Client: A tryptophan stands out on one strand of my target, beside a helix carrying a histidine, a phenylalanine and a tyrosine. The protein is a hydrogenase maturation protease domain protein from Cyanophyceae, and I have a 69-residue minibinder for that site.

Target sequence: MVTTSIQTNRDSVSKNALSAPTTERKATHTIPAASQPRFLVIGYGNELRGDDAVGPKVATAVAKWQLSAVKTLAVHQLTPDLASDVSRADYVIFVDACGGEHCARTVQLEPIVGERVPNSLPRSTSHSGDPWILLNLTRQVYSHSPQAWLLQIPTESFNFGDALSSTAQSGYDLAVRTIEHFLQTYQ

Starting binder: MNEKQIENFKKILKSIDTEEGKIMLRFFLLFQGFNIKSPSDSEKEILKKAVKLAKEYGIDASEVEKLLQ

Predicted starting complex, target first:
């Protein structure tokens, strides 16, 4: 018994029924150029340093959803060349490991508001070029910057070669669900 | 809130019992410009269950019941 049908959902493209029910008059296919929202998810951190891998891992997980409205970047650090990508986005979520005593004990998603004058860098050098600096550069070079948010994930350690701690793993899972919820709500 | 914001709010309220839904509620309020000063007490019981599910989805919730005063 062998039956192969290449019948794709060809006829199921009746999604254009509003134009099909009538004659093909008025195929109103004006291109809505930048009509779709442009979400950019940038996860950054050193994947060779324990929990500092969590940002890039989140971005990689989101990339697997293959959503056309979402671009993802998993990078080691925020470098100036990213300003070009940031300038083309409507919404940017920066995903970062949070190390230090000031960090919340759970995942937080907060807006990046206002301009901020750069001050002394954090003691961790794994995050040179923080999101505010990149956003400021983007505004200076491209005269535009998106609405931006910072998703911070709690951590335990940044030891070379370590896998994610249980804290960072739980934060990774919650961050992925939070981004999914965000996209389902606002997309 | 305009209609789109209300739709977004409703989606968040439907998930209010999940951890990501609670994160999104806080985010939504901040994104809308609310000043969430100090509530805690488990953020006042998740803003009294987001003002009793925005008055059972009739919404308005009078500026999220003025963040529980």
């Amino acid at each position: 018994m062998v039956t192969t049908s290449i019948q794709t959902n060809r006829d199921s493209v009746s999604k254009n029924a509003l134009s099909a029910p009538t004659t093909e008059r008025k195929a109103t296919h004006t291109i809505p150029a930048a009509s779709q929202p442009r979400f950019l998810v940038i996860g950054y951190g050193n994947e060779l340093r324990g929990d500092d891998a969590v940002g890039p891992k989140v971005a990689t997980a989101v990339a697997k959803w293959q959503l056309s409205a979402v671009k993802t970047l998993a990078v080691h650090q925020l470098t100036p060349d990213l300003a070009s990508d940031v300038s083309r986005a409507d919404y940017v979520i920066f995903v970062d490991a949070c190390g230090g005593e000031h960090c919340a004990r759970t995942v937080q998603l907060e807006p990046i508001v206002g301009e901020r004058v750069p001050n002394s860098l954090p003691r961790s050098t794994s995050h040179s070029g923080d999101p505010w600096i990149l956003l400021n550069l983007t505004r200076q070079v491209y005269s535009h910057s998106p609405q931006a948010w910072l998703l911070q994930i709690p951590t335990e350690s940044f030891n070379f070669g370590d896998a994610l701690s249980s804290t960072a793993q739980s934060g990774y899972d919650l961050a992925v669900r939070t981004i999914e919820h965000f996209l389902q709500t606002y997309q | 809130m305009n209609e789109k914001q209300i739709e977004n709010f409703k989606k968040i309220l439907k998930s209010i019992d999940t951890e990501e839904g609670k994160i999104m509620l806080r985010f939504f309020l901040l994104f809308q410009g609310f000043n969430i000063k100090s509530p805690s007490d488990s953020e006042k019981e998740i803003l009294k269950k987001a003002v009793k599910l925005a008055k059972e989805y009739g919404i308005d919730a009078s500026e999220v019941e003025k963040l529980l005063q």

Consultant: That tryptophan is the target's W149. The binder's second helix is modelled against it and the target helix running through L174 to Y186, while its first helix meets the far end of that same helix. Every structure and outcome here is computed, not measured. Each step is compared with the current lead, initially your starting binder.

Client: S15, in the binder's first helix, hydrogen bonds to target H181. Does S15→N make a better or a worse binder?

Consultant: A far worse one, by prediction. No reliable pose emerges. Asparagine can also hydrogen bond, but it is larger and probably misses the geometry that serine achieves.

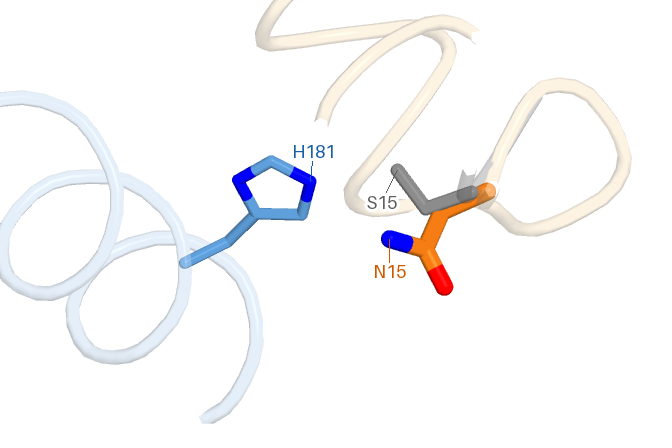
S15→N beside target H181, with the old side chain in gray, the new in orange and target residues in blue. The close-ups each come from a single predicted structure, whose polar contacts are dashed; the text counts only contacts that most of the models share.

Client: I23, in the second helix, rests against target V107, L109, L174 and T178. Would I23→V outcompete the current lead?

Consultant: No, it is predicted to lose heavily, with no convincing placement on the target. Valine is one carbon shorter, which may leave this largely hydrophobic patch underfilled.

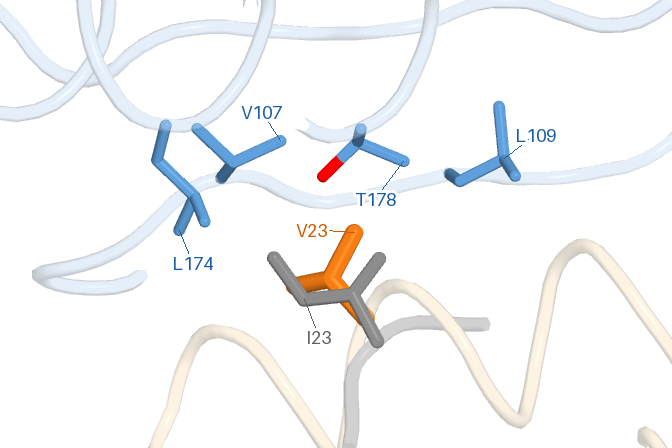
I23→V with target V107, L109, L174 and T178.

Client: L30, further along that helix, leans on target P111. Is L30→M a gain, a loss or neutral for binding?

Consultant: A large predicted loss, and the complex becomes uncertain. Methionine may give up leucine's compact fit against the proline ring without offering a polar interaction in return.

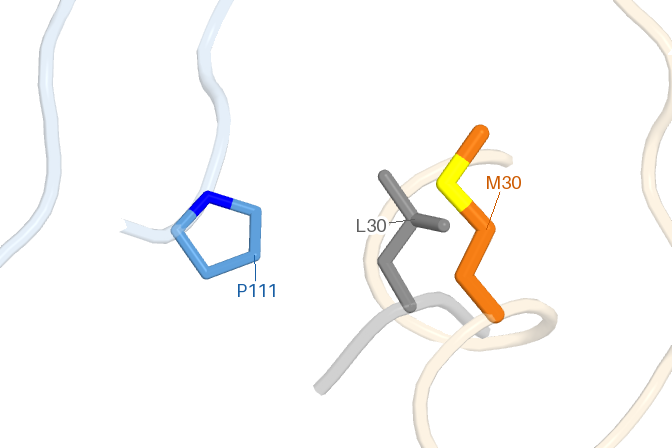
L30→M next to target P111.

Client: E20, in the second helix, forms a salt bridge with target R177 and touches T178. Is the binder better or worse with E20→D?

Consultant: Much worse in the prediction, which finds no dependable binding position. The charge is preserved, so the likely problem is aspartate's shorter reach, or its weaker preference for helices.

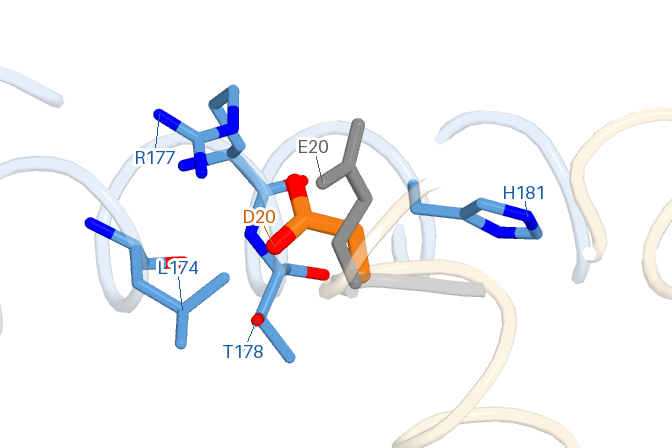
E20→D among target L174, R177, T178 and H181.

Client: Back to the binder's L30 and its contact with target P111. Would L30→R beat the current lead?

Consultant: Yes, it is predicted to, and it becomes the current lead. The pose shifts, R30 makes a salt bridge with target E110, and binder R26 gains a hydrogen bond to target Q108. Arginine plausibly exploits a nearby negative charge that neither leucine nor methionine can pair with.

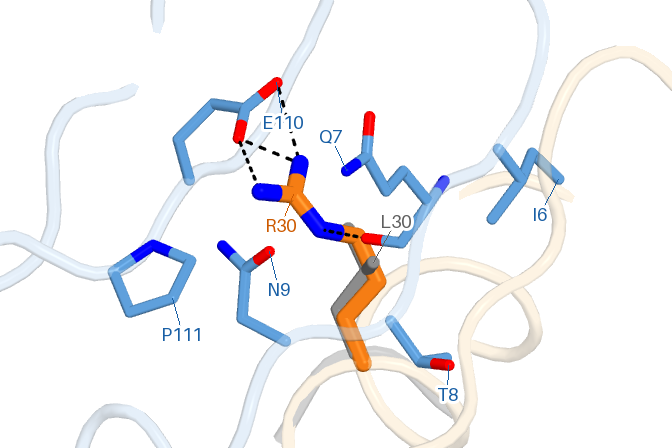
L30→R with target residues including E110 and P111.

Client: The next step is N8→R/F27→N/S38→N. In the starting model, N8 in the first helix touches target T185 and Y186, and F27 in the second lies against L109, W149, F182 and Y186. S38, in a loop, has no lasting contact. How do you label it?

Consultant: A predicted gain, so all three join R30 in the current lead. R8 keeps the T185 and Y186 contacts and adds a hydrogen bond to target Y91. N27 touches L109 and hydrogen bonds to W149, while N38 finds no regular partner. The pose moves, and binder M24 trades target Y186 for T185. The new hydrogen bonds may make up for the lost aromatic packing, but no single mutation can take the credit.

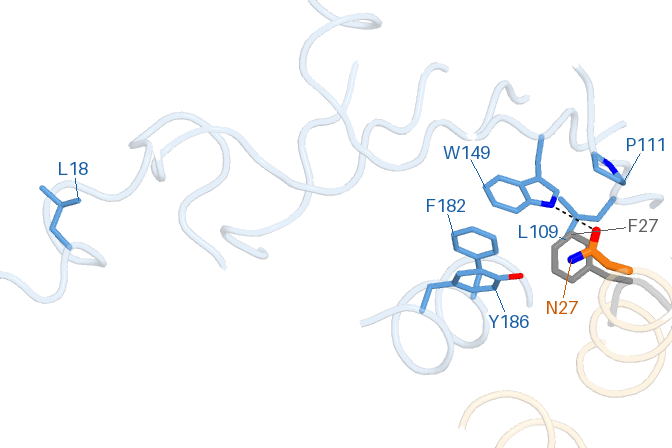
F27→N with target residues including L109, W149, F182 and Y186.

Client: K11, in the first helix, hydrogen bonds to the backbone of target Q184. Does K11→H improve the binder or weaken it?

Consultant: It weakens predicted binding sharply. The binder shifts, and H11 holds no consistent contact with the target. Histidine is shorter and mostly uncharged, so it probably cannot replace lysine's amine at that backbone.

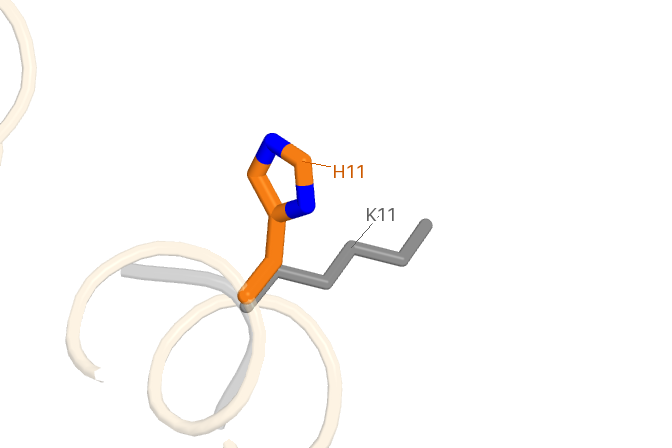
K11→H, with no target residue near enough to be drawn.

Client: Would K11→Y, replacing the same link to target Q184, outcompete the current lead?

Consultant: No, it is expected to fall far behind, and its pose is unresolved. Tyrosine has length and a hydrogen bond donor, but its rigid ring may be unable to aim that donor as flexible lysine does.

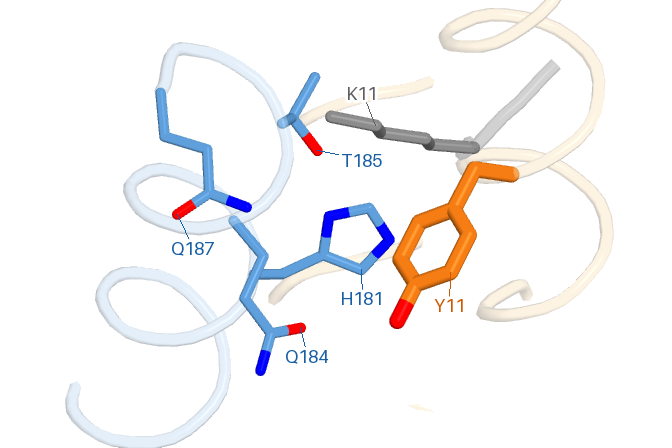
K11→Y near target H181, Q184, T185 and Q187.

Client: In the current lead, I12 in the first helix touches target T185, I23 covers V107, L109 and L174, and F31 in the second helix only grazes Q147. Is I12→K/I23→T/F31→Y a gain, a loss or neutral?

Consultant: A heavy predicted loss, with no trustworthy complex. Two hydrophobic contact residues become charged or polar at once. Threonine is small like valine, so position 23 is a suspect, but this step cannot separate the three effects.

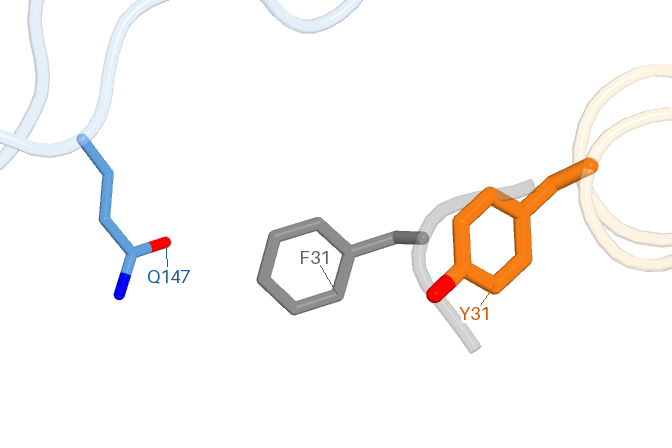
F31→Y beside target Q147.

Client: M24, in the second helix, nestles against target H181, F182 and T185. Is M24→P better or worse?

Consultant: Far worse, as modelled, and the binder has no clear docking position. Proline removes a long hydrophobic side chain from the middle of the interface. It also lacks the backbone NH that a helix needs, so it may distort the helix too.

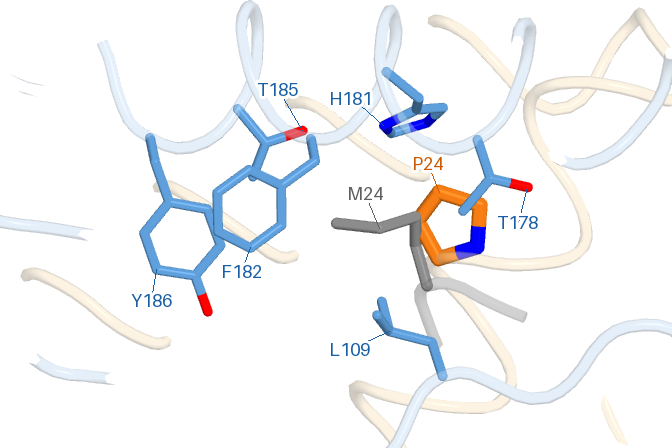
M24→P with target residues including H181, F182 and T185.

Client: E19, early in the second helix, lies against target L174. Would E19→I win against the current lead?

Consultant: No, the prediction has it losing badly, without a credible pose. Isoleucine looks a natural partner for leucine, so the contacts do not explain this. Its branched shape may fit poorly, or the glutamate's charge may matter.

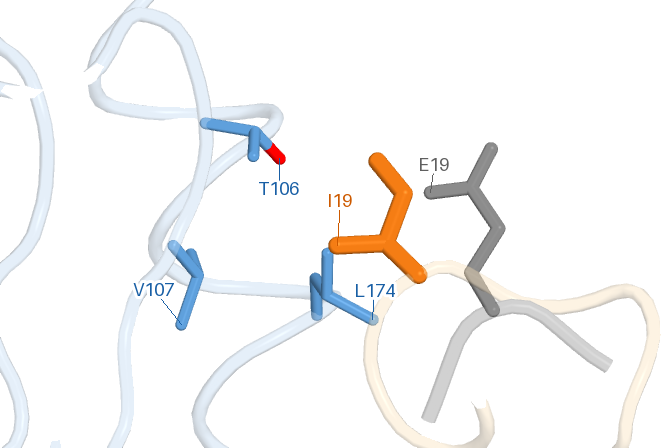
E19→I near target T106, V107 and L174.

Client: The binder's R8 hydrogen bonds to target Y91 and lies along T185 and Y186. Which label does R8→M get?

Consultant: Loss, and a large one in the prediction, which cannot place the binder with confidence. Methionine resembles arginine's nonpolar stem but lacks its charged, hydrogen-bonding tip. That suggests packing alone is insufficient here.

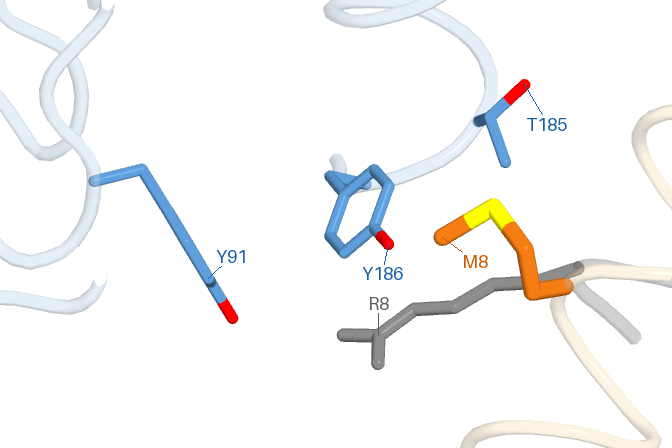
R8→M with target Y91, T185 and Y186.

Client: Binder S15 bonds to target H181, M24 sits against H181, F182 and T185, and R30 pairs with E110. Does S15→Y/M24→E/R30→Y give a better or a worse binder?

Consultant: A much worse one is predicted, with no settled pose. The step crowds a small residue's position, puts a charge against a phenylalanine and removes a salt bridge partner. Any of those could be responsible.

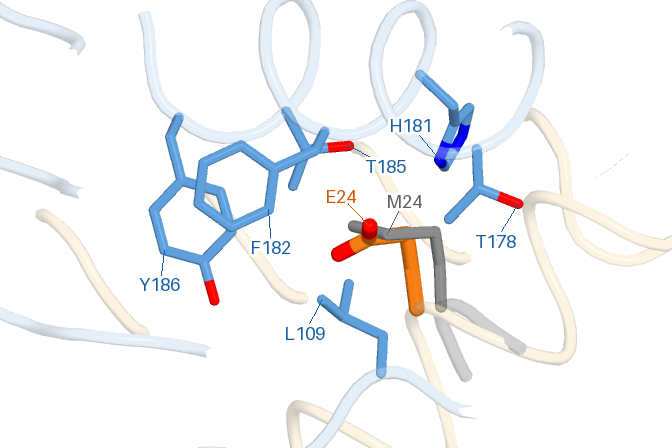
M24→E among target residues including H181, F182 and T185.

Client: F9, in the first helix, has no sustained contact with the target. Would F9→L outcompete the current lead?

Consultant: Yes, it is predicted to, and the mutation is carried forward. L9 makes no sustained target contact either, so the contacts offer no explanation. Leucine might suit the helix or the binder's own packing better, but that is conjecture.

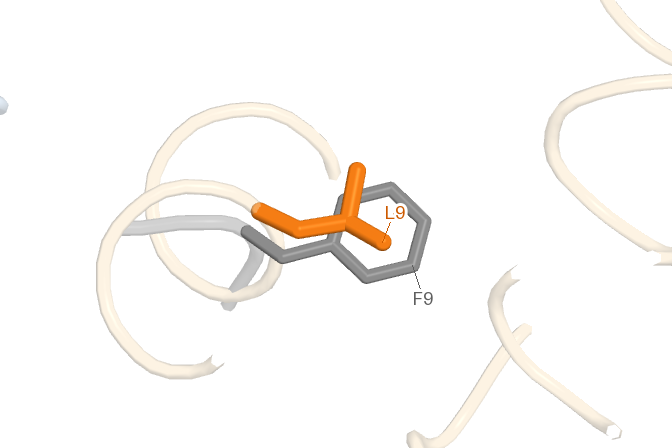
F9→L, with no target residue close enough to be shown.

Client: Binder Q5, in the first helix, and K37, in a loop, have no stable target contacts, and F31 just brushes target P111 and Q147. Is Q5→E/F31→D/K37→G a gain, a loss or neutral?

Consultant: A large predicted loss, with the pose left in doubt. So few contacts explain little. Aspartate might disturb packing that phenylalanine supports, and glycine might loosen the loop. The three mutations also make the binder more negative, and their effects cannot be told apart.

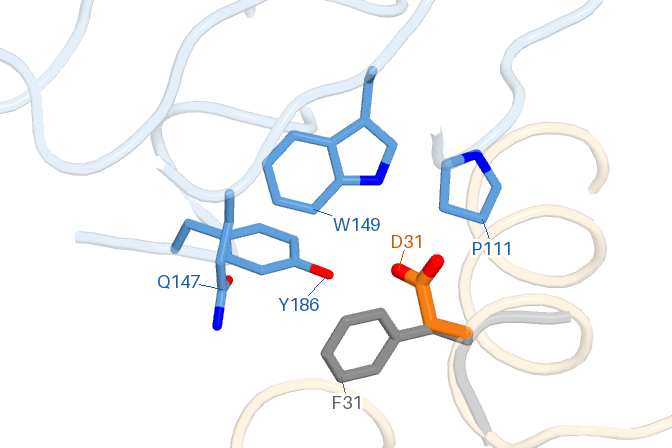
F31→D with target P111, Q147, W149 and Y186.

Client: The binder's K11 now touches target T185 as well as bonding to the Q184 backbone. Is K11→F better or worse?

Consultant: Far worse by prediction, again without a reliable complex. Phenylalanine's side chain cannot donate that hydrogen bond. With histidine and tyrosine also faring badly, the position seems to need a flexible, positively charged donor more than a ring.

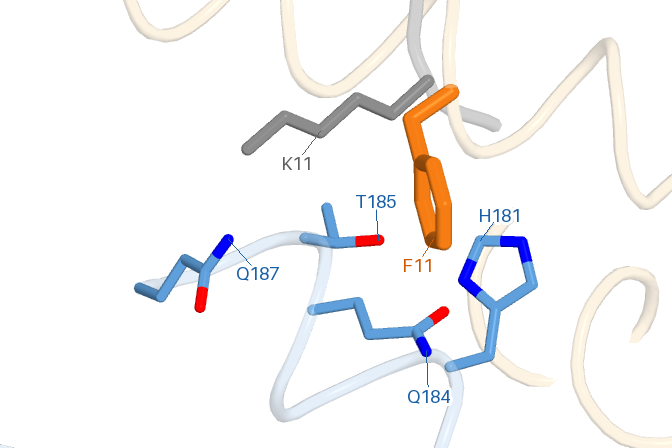
K11→F near target H181, Q184, T185 and Q187.

Client: Which design comes out best overall?

Consultant: The one carrying N8→R/F9→L/F27→N/L30→R/S38→N. It is predicted to bind far better than the starting design, and its modelled interface is confident.

Final binder: MNEKQIERLKKILKSIDTEEGKIMLRNFLRFQGFNIKNPSDSEKEILKKAVKLAKEYGIDASEVEKLLQ

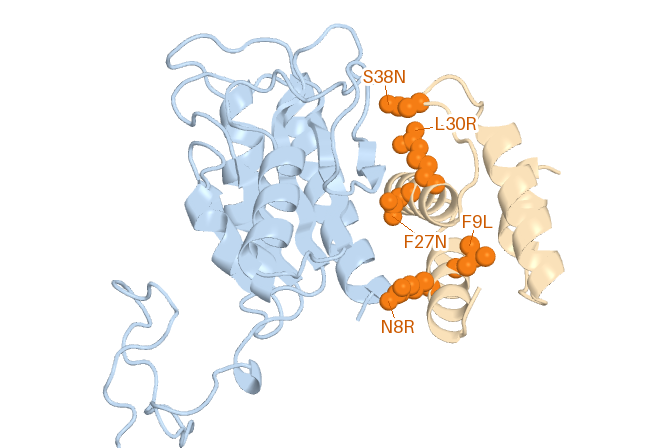
The whole final complex, with the target pale blue, the binder pale orange and side chains that differ from the start as orange spheres.

Client: What does this target want from a binder?

Consultant: In the binder's first helix, the predictions favor well-placed hydrogen-bonding groups: R8 for target Y91, K11 for the Q184 backbone and a small S15 for H181. I12 adds packing against H181 and T185.

In the second helix they favor a hydrophobic center, with I23 on target V107 and L174, and M24 on H181, F182 and T185. Beside it, E19 rests on L174, and E20 needs glutamate's length for its salt bridge with R177. N27 hydrogen bonds to W149, although it was only tried alongside other mutations.

Arginine is favored at binder position 30, but the final model shows it against target P111 without the earlier E110 salt bridge, so that pairing is uncertain. Binder N38 ends up touching target Q108, and L9 is preferred despite lying off the interface.

The predictions argue against rings at binder position 11, methionine at 8 or 30, isoleucine at 19 and proline at 24. They also warn against assuming that a similar side chain will do, since S15→N, E20→D and I23→V each carry a large predicted cost.